Interviewer: What is the target, and where does the binder sit?

Designer: It is a bacterial HAD family hydrolase. The site is mostly helical, with aromatic side chains bordered by many acidic ones. All structures and binding effects discussed here are computed, not measured.

Interviewer: The target sequence is: MGYTEQVREFTKACNDELPATPQEMTTEGIAFIRKMVNDEMDELEESKNVTEQADALVDAIYYICDFAVRNGINLDPLFDIVHGANMQKVVDGKVIRRDDGKILKPEGWQDPAPKLNAETARQQNEGSFKA

The starting minibinder, of 83 residues, is: QRARPSRRERFLLIHELGRQALPLVRRYQRESGNPNSLSEEDAEAVVEFIKRFMRDHGLLKPGDDIDEVARMLYGYLFPSLFQ

Modelled complex:
């Protein structure tokens, strides 16, 4: 169970009528998530030990997932798509770099944008979360 | 005079706010016959409920504009009603 699914479990307990499919985020909602994530980064900066630092990071992730859930977006398969694209740049356990220091794209590397578009369309047509 | 909630308490209170505001939203939608929006007047009433909840639970940081943050919270909690 990915992070978005886990957070949905909690958010659904608080609100029975969550969107089943992706919808555009509002300017006001975006401003709020920016404020909350920034608050967690402030807490990270002020944290006194690794446990407090980890807690701040987890809380930021939890807010991000909650915002996605409230807008009917499942980040879990989208994250897998981005991760897959990044892992295509890893050859024999290491990242290969060009002479200019930029990460070399291996033969057959594919930009994740088409897969991201397809997955958001699938969520729109079939639902973001399993019933 | 009232103590501000911890970060964890704040997160839980934001969800409790959404839980408490939802019946008000549902009532307005039922009374108007429109499940996808609220009138300007009804939306303002929900925002006023949010402002009251924020004051009662210390959900404002120093320097926050309560009107601005309450509208942000409204858009965060009920994004479908802005569309």
């Amino acid at each position: 169970m990915g992070y978005t699914e886990q957070v949905r479990e909690f958010t659904k307990a608080c609100n029975d009528e969550l969107p089943a499919t992706p919808q555009e985020m509002t300017t006001e909602g975006i401003a709020f998530i920016r404020k909350m994530v920034n608050d967690e980064m402030d807490e990270l900066e002020e944290s006194k030990n690794v446990t407090e630092q980890a807690d701040a990071l987890v809380d930021a992730i939890y807010y991000i997932c909650d915002f996605a859930v409230r807008n009917g977006i499942n980040l879990d398969p989208l994250f897998d798509i981005v991760h897959g694209a990044n892992m295509q740049k890893v050859v024999d356990g290491k990242v290969i770099r060009r002479d200019d220091g930029k990460i070399l794209k291996p033969e057959g590397w594919q930009d994740p944008a088409p897969k991201l578009n397809a997955e958001t369309a699938r969520q729109q047509n079939e639902g973001s979360f399993k019933a | 005079q009232r103590a501000r909630p911890s970060r964890r308490e704040r997160f839980l209170l934001i969800h409790e706010l959404g839980r408490q505001a939802l019946p008000l939203v549902r009532r307005y939608q039922r009374e108007s016959g429109n499940p996808n929006s609220l009138s300007e007047e009804d939306a303002e009433a929900v925002v006023e409920f949010i402002k009251r909840f924020m004051r009662d639970h210390g959900l404002l940081k120093p320097g926050d504009d309560i009107d601005e943050v309450a509208r942000m919270l409204y858009g965060y909690l009920f994004p479908s009603l802005f569309q």

Each design mutates the parent, meaning the best binder so far. What does I14L+R71N+L77K do?

Designer: It is predicted to impair binding. L14 keeps target F32 and adds target Y63, while position 71 stays peripheral. K77, however, puts a positive charge beside target R70, a plausible cost, and binder H15 loses its hydrogen bond to target D66.

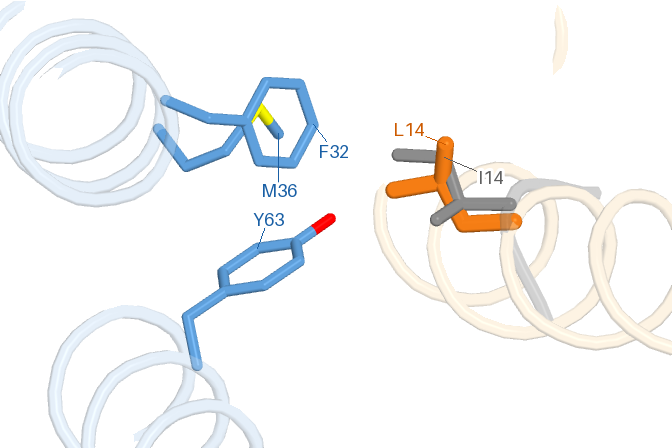
I14L is shown with the old side chain gray, the new one orange, and target F32, M36 and Y63 blue. Only one of the repeated predictions is pictured each time, with dashes for its possible hydrogen bonds; the text follows the consensus of the predictions, so the two can differ.

Interviewer: And F11M+I14V+D64L?

Designer: This set is predicted to be damaging. M11 loses target F10, the shorter V14 only grazes target F32, and L64 cannot keep the salt bridge to target K35. Any of these losses could contribute.

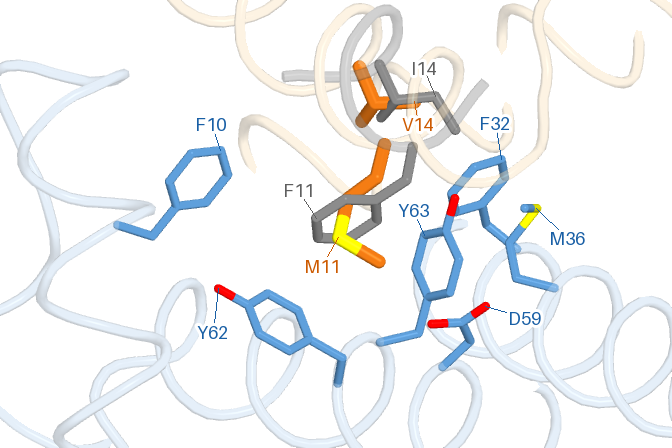
F11M+I14V is shown near target F10, F32, Y62 and Y63.

Interviewer: What about R26K+L73I+Y76P?

Designer: It is predicted to impair binding severely, and no reliable complex emerges. In the parent, L73 and Y76 rest on target F32, and Y76 also engages target D66, F67 and R70. Proline removes that ring and may distort the binder's third helix.

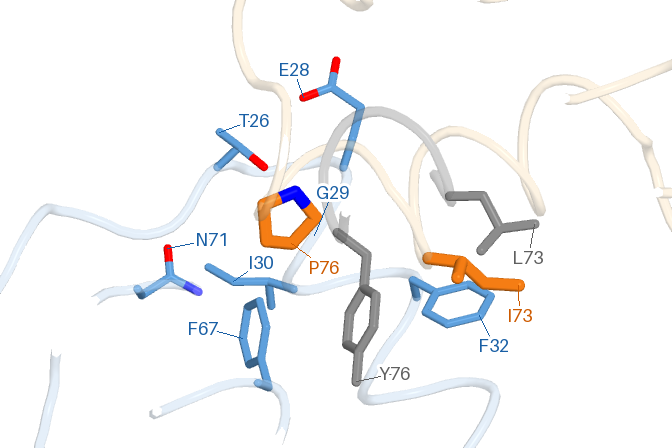
L73I+Y76P is overlaid on the parent's pose near target F32 and F67.

Interviewer: How does R26K+S37G fare?

Designer: The pair is predicted to be tolerated, with binding about unchanged, so the parent stays. Lysine preserves arginine's packing and salt bridge with target E17, and position 37 has no lasting target contact either way.

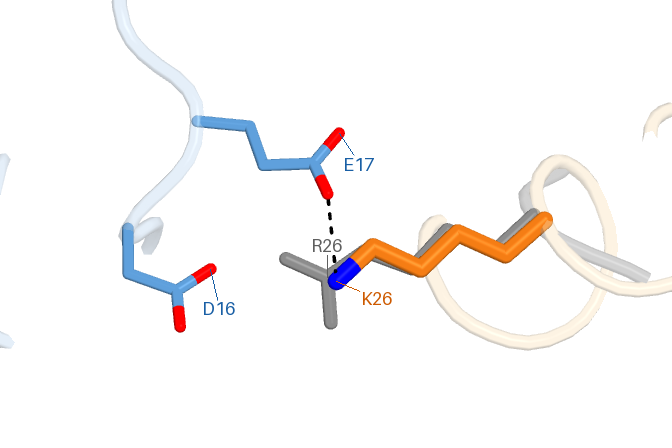
R26K is shown beside target D16 and E17.

Interviewer: And R7K+R8Q+R26Y?

Designer: These mutations are predicted to impair binding. K7 retains the salt bridges to target E40, E43, D55 and D59, but Q8 loses the bridge to target D55, and Y26 the bridge to target E17. Removing those positive charges probably explains the cost.

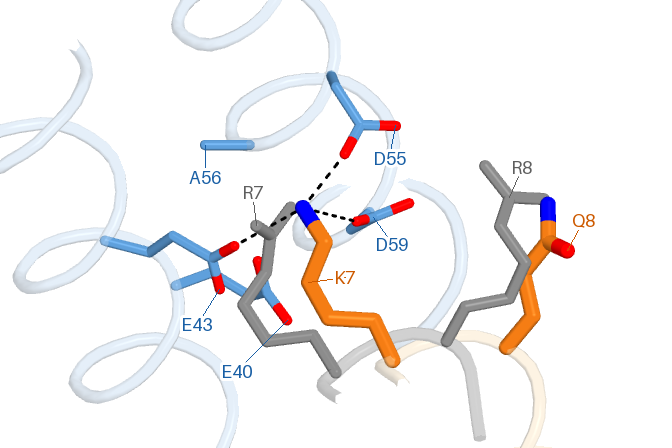
R7K+R8Q is shown with target E40, E43, D55 and D59.

Interviewer: What happens with H15Q+K61D?

Designer: It is predicted to improve binding and becomes the parent. Q15 gives up packing on target F10 and T11, but its amide hydrogen-bonds to target R70 as well as D66. Position 61 switches its salt bridge from target D39 to K35, though it now shares nearby D39's charge. Either mutation could supply the gain.

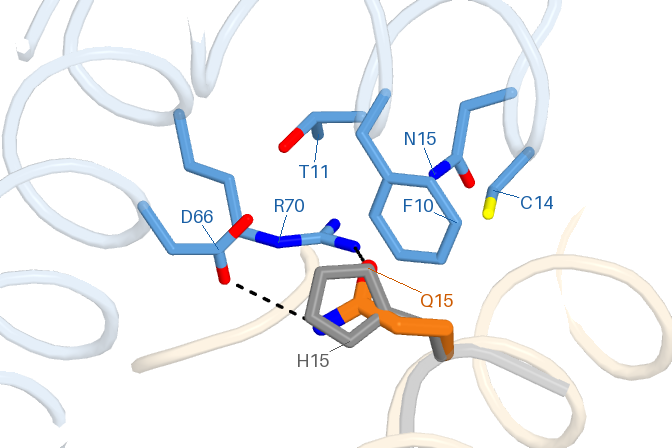
H15Q is shown among target F10, C14, D66 and R70.

Interviewer: And R7A+L17A+R19I?

Designer: This design is predicted to be advantageous, and all three mutations carry forward. I19 packs against target C14, which arginine only brushes, and binder I14 gains target M36 and Y63. Position 17 stays off the interface. A7 loses arginine's salt bridges, so better packing may outweigh that sacrifice.

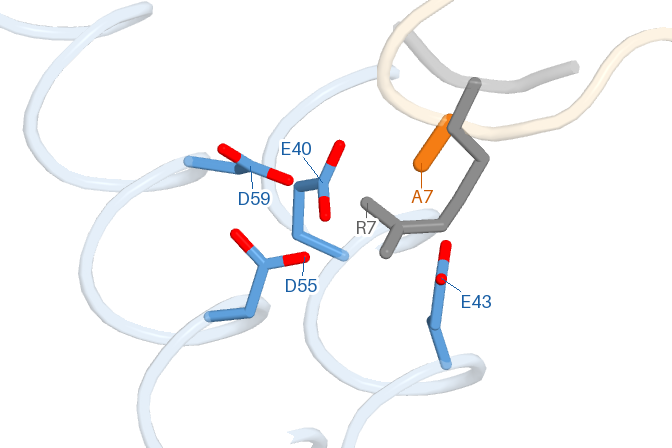
R7A is shown facing target E40, E43, D55 and D59.

Interviewer: What does I19V+D61R+D64Y+L77Y do?

Designer: It is predicted to be highly damaging, with no dependable placement of the binder. It removes both aspartates that pair with target K35 and introduces a positive charge there. That is a plausible cause, but the other mutations may matter too.

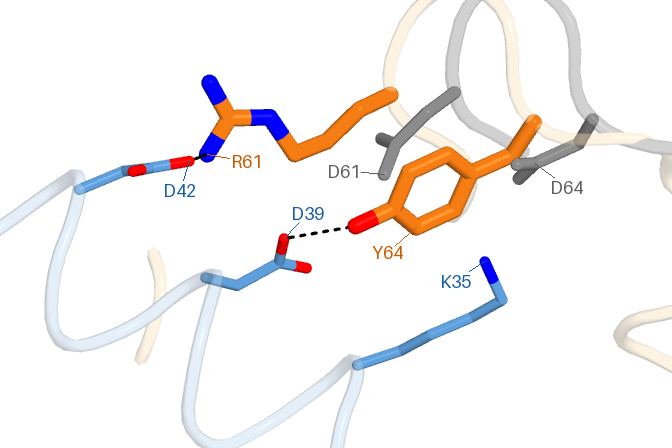
D61R+D64Y is shown near target K35, D39 and D42.

Interviewer: How about A7R+R26K+N36T+F82M?

Designer: Together they are predicted to improve binding, giving a new parent. R7 regains its salt bridges to target E40, E43, D55 and D59, the likeliest benefit, although it is not isolated. K26 keeps the bridge to target D16 but now only packs against E17. M82 covers target T26 and E28 as phenylalanine does, and T36 makes no stable contact.

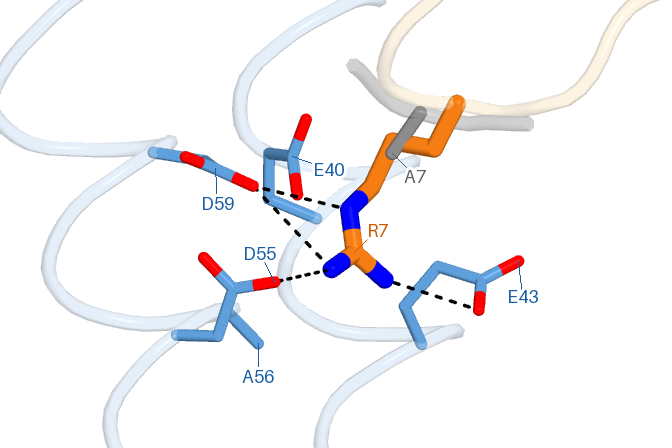
A7R is shown with target E40, E43, D55 and D59.

Interviewer: And L22A+R71I+L73E?

Designer: This is predicted to impair binding greatly, leaving the binder's position uncertain. The parent's L22 lies against target N15, and its L73 against target F32. Shortening the first and placing a charge against that aromatic ring could both hurt.

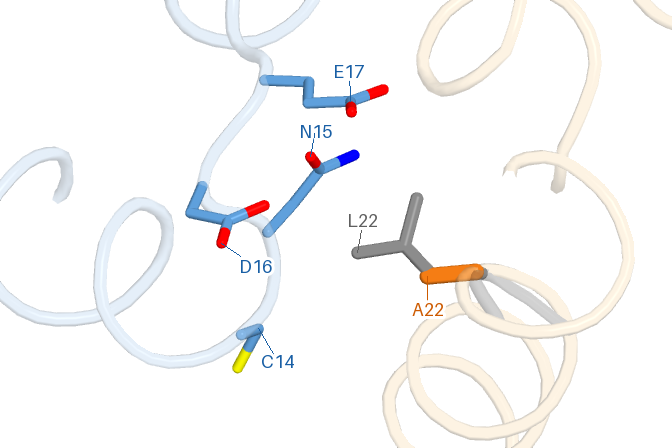
L22A is overlaid on the parent's pose beside target C14, N15, D16 and E17.

Interviewer: What about R7E+F11M+I19T+L22M?

Designer: The combination is predicted to be damaging. E7 replaces salt bridges with likely repulsion from target E40 and E43. M11 again loses target F10, M22 only skims target N15, and T19 trades packing on target C14 for a hydrogen bond to its backbone.

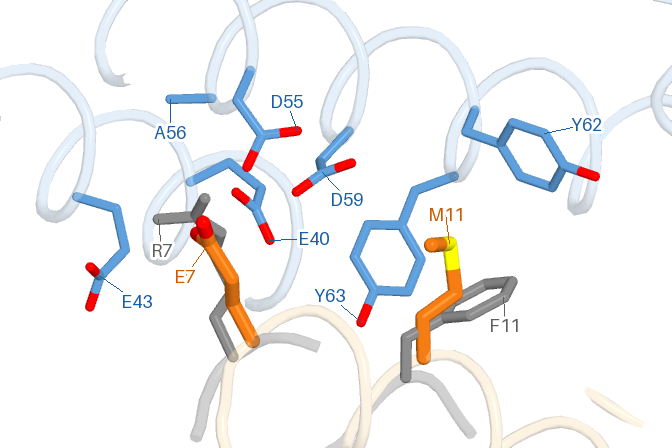
R7E+F11M is shown near target E40, E43, Y62 and Y63.

Interviewer: And R7Y+L77W?

Designer: That pair is predicted to impair binding sharply. Y7 lies along target D39, D42 and E43 and hydrogen-bonds to E46, but forms no salt bridges. W77 exchanges a backbone hydrogen bond to target R70 for packing on target C14, N15 and R70, while binder M72 and Y76 lose some contacts. The added bulk apparently cannot compensate.

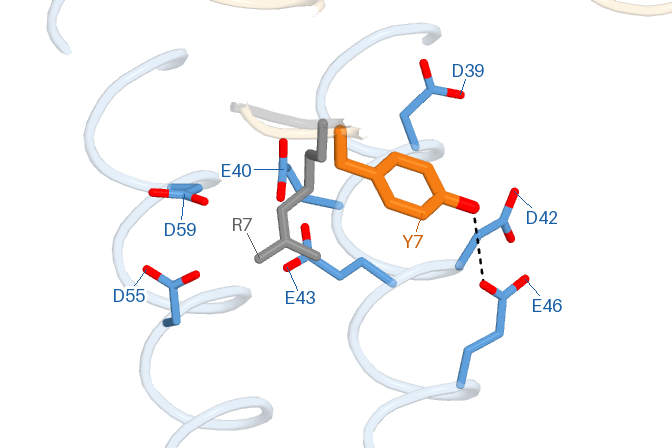
R7Y is shown among target D39, D42, E43 and E46.

Interviewer: How does I19V+K26L+D64L+L73F fare?

Designer: It is predicted to be very damaging. V19 still meets target C14, and F73 still meets target F32. The new leucines, though, forfeit salt bridges to target D16 and K35, suggesting that these edges favor charged partners.

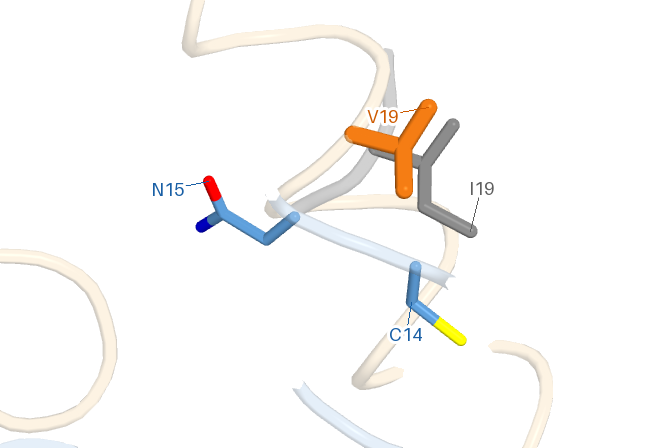
I19V is shown beside target C14 and N15.

Interviewer: What happens with R10M+L22I+P79G?

Designer: They are predicted to impair binding. I22 keeps target N15, but M10 loses the packing and salt bridge with target D39. G79 gives up proline's packing on target R70 and N71 and may also loosen the binder's tail.

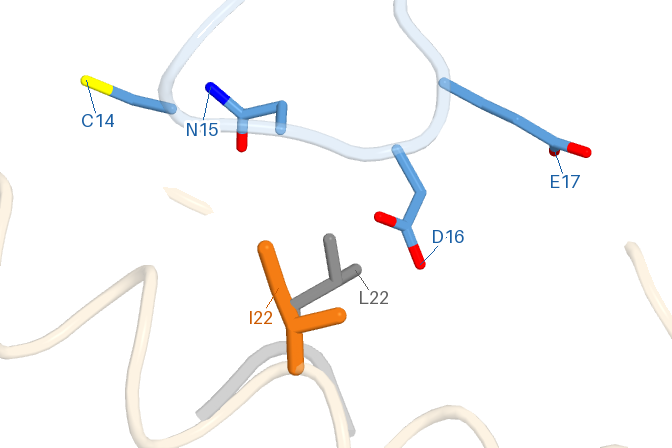
L22I is shown near target C14, N15, D16 and E17.

Interviewer: And K26F+L77S?

Designer: This design is predicted to be severely damaging. F26 cannot form the salt bridge to target D16 and hardly reaches E17. S77 loses the backbone hydrogen bond to target R70. Since serine has the same backbone atoms as leucine, that suggests a local shift.

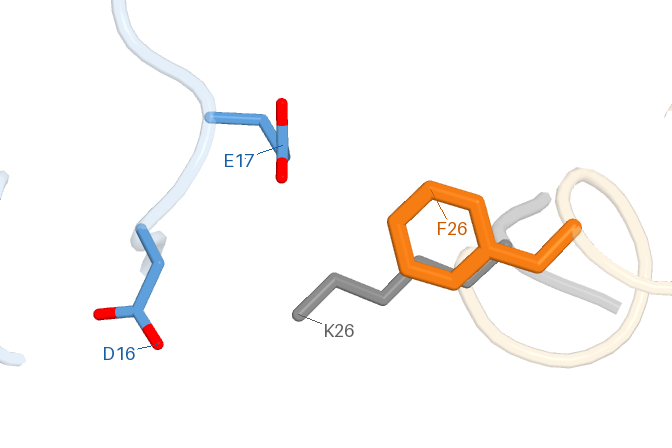
K26F is shown with target D16 and E17.

Interviewer: What does L73H+G75A do?

Designer: It is predicted to impair binding greatly. H73 still touches target F32 but is more polar than leucine, and A75 adds a methyl group against target E28, where glycine makes only light contact. Binder R10, I14 and Q15 lose their respective contacts with target D39, Y63 and D66, so either mutation may unsettle the wider fit.

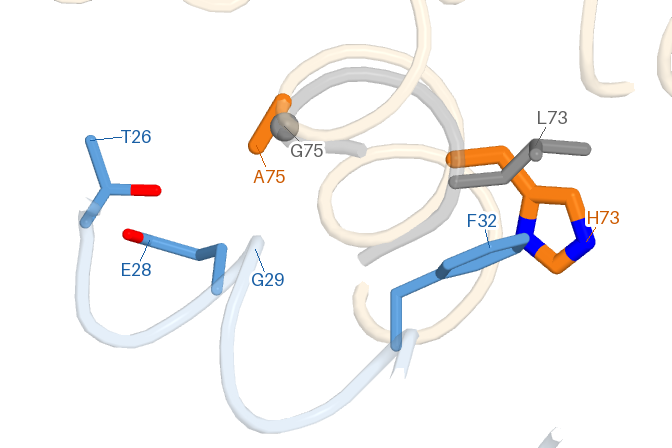
L73H+G75A is shown near target T26, E28, G29 and F32.

Interviewer: Which design is best overall?

Designer: The one produced by A7R+R26K+N36T+F82M. Relative to the start, it carries H15Q+L17A+R19I+R26K+N36T+K61D+F82M, with R7 restored. This set is predicted to improve binding greatly, and the interface is modelled with confidence.

Its sequence is: QRARPSRRERFLLIQEAGIQALPLVKRYQRESGNPTSLSEEDAEAVVEFIKRFMRDHGLLDPGDDIDEVARMLYGYLFPSLMQ

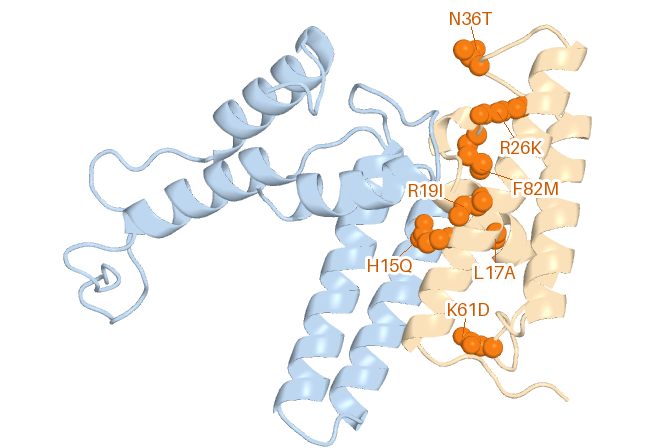
The whole complex is shown with the target pale blue, the binder pale orange, and side chains that differ from the start as orange spheres.

Interviewer: So what does this target want from a binder?

Designer: The predictions favor a hydrophobic center with matched charges around it, though mutations made in groups leave individual roles inferred. In the center, they favor aromatic F11 against target F10, Y62 and Y63, and nonpolar I14, M72 and L73 around target F32. Binder Y76 combines ring packing with a hydrogen bond to target D66, while binder Q15 offers an amide to target D66 and R70. Nearby, binder I19, L22 and P79 pack against target C14, N15 and N71 respectively.

Around that center, they favor positive side chains at binder positions 7, 8 and 10 for the acidic patch, lysine or arginine at 26 for target D16 and E17, and aspartates at 61 and 64 for target K35. Binder R7 appears useful but not indispensable, since a design with alanine there is still predicted to improve binding.

The predictions argue against trading these salt bridges for bulky uncharged groups, placing an acid at binder position 7, or putting polar residues at 73. They also favor leaving binder G75, Y76 and L77 intact, as every design that changes one of them is predicted to impair binding.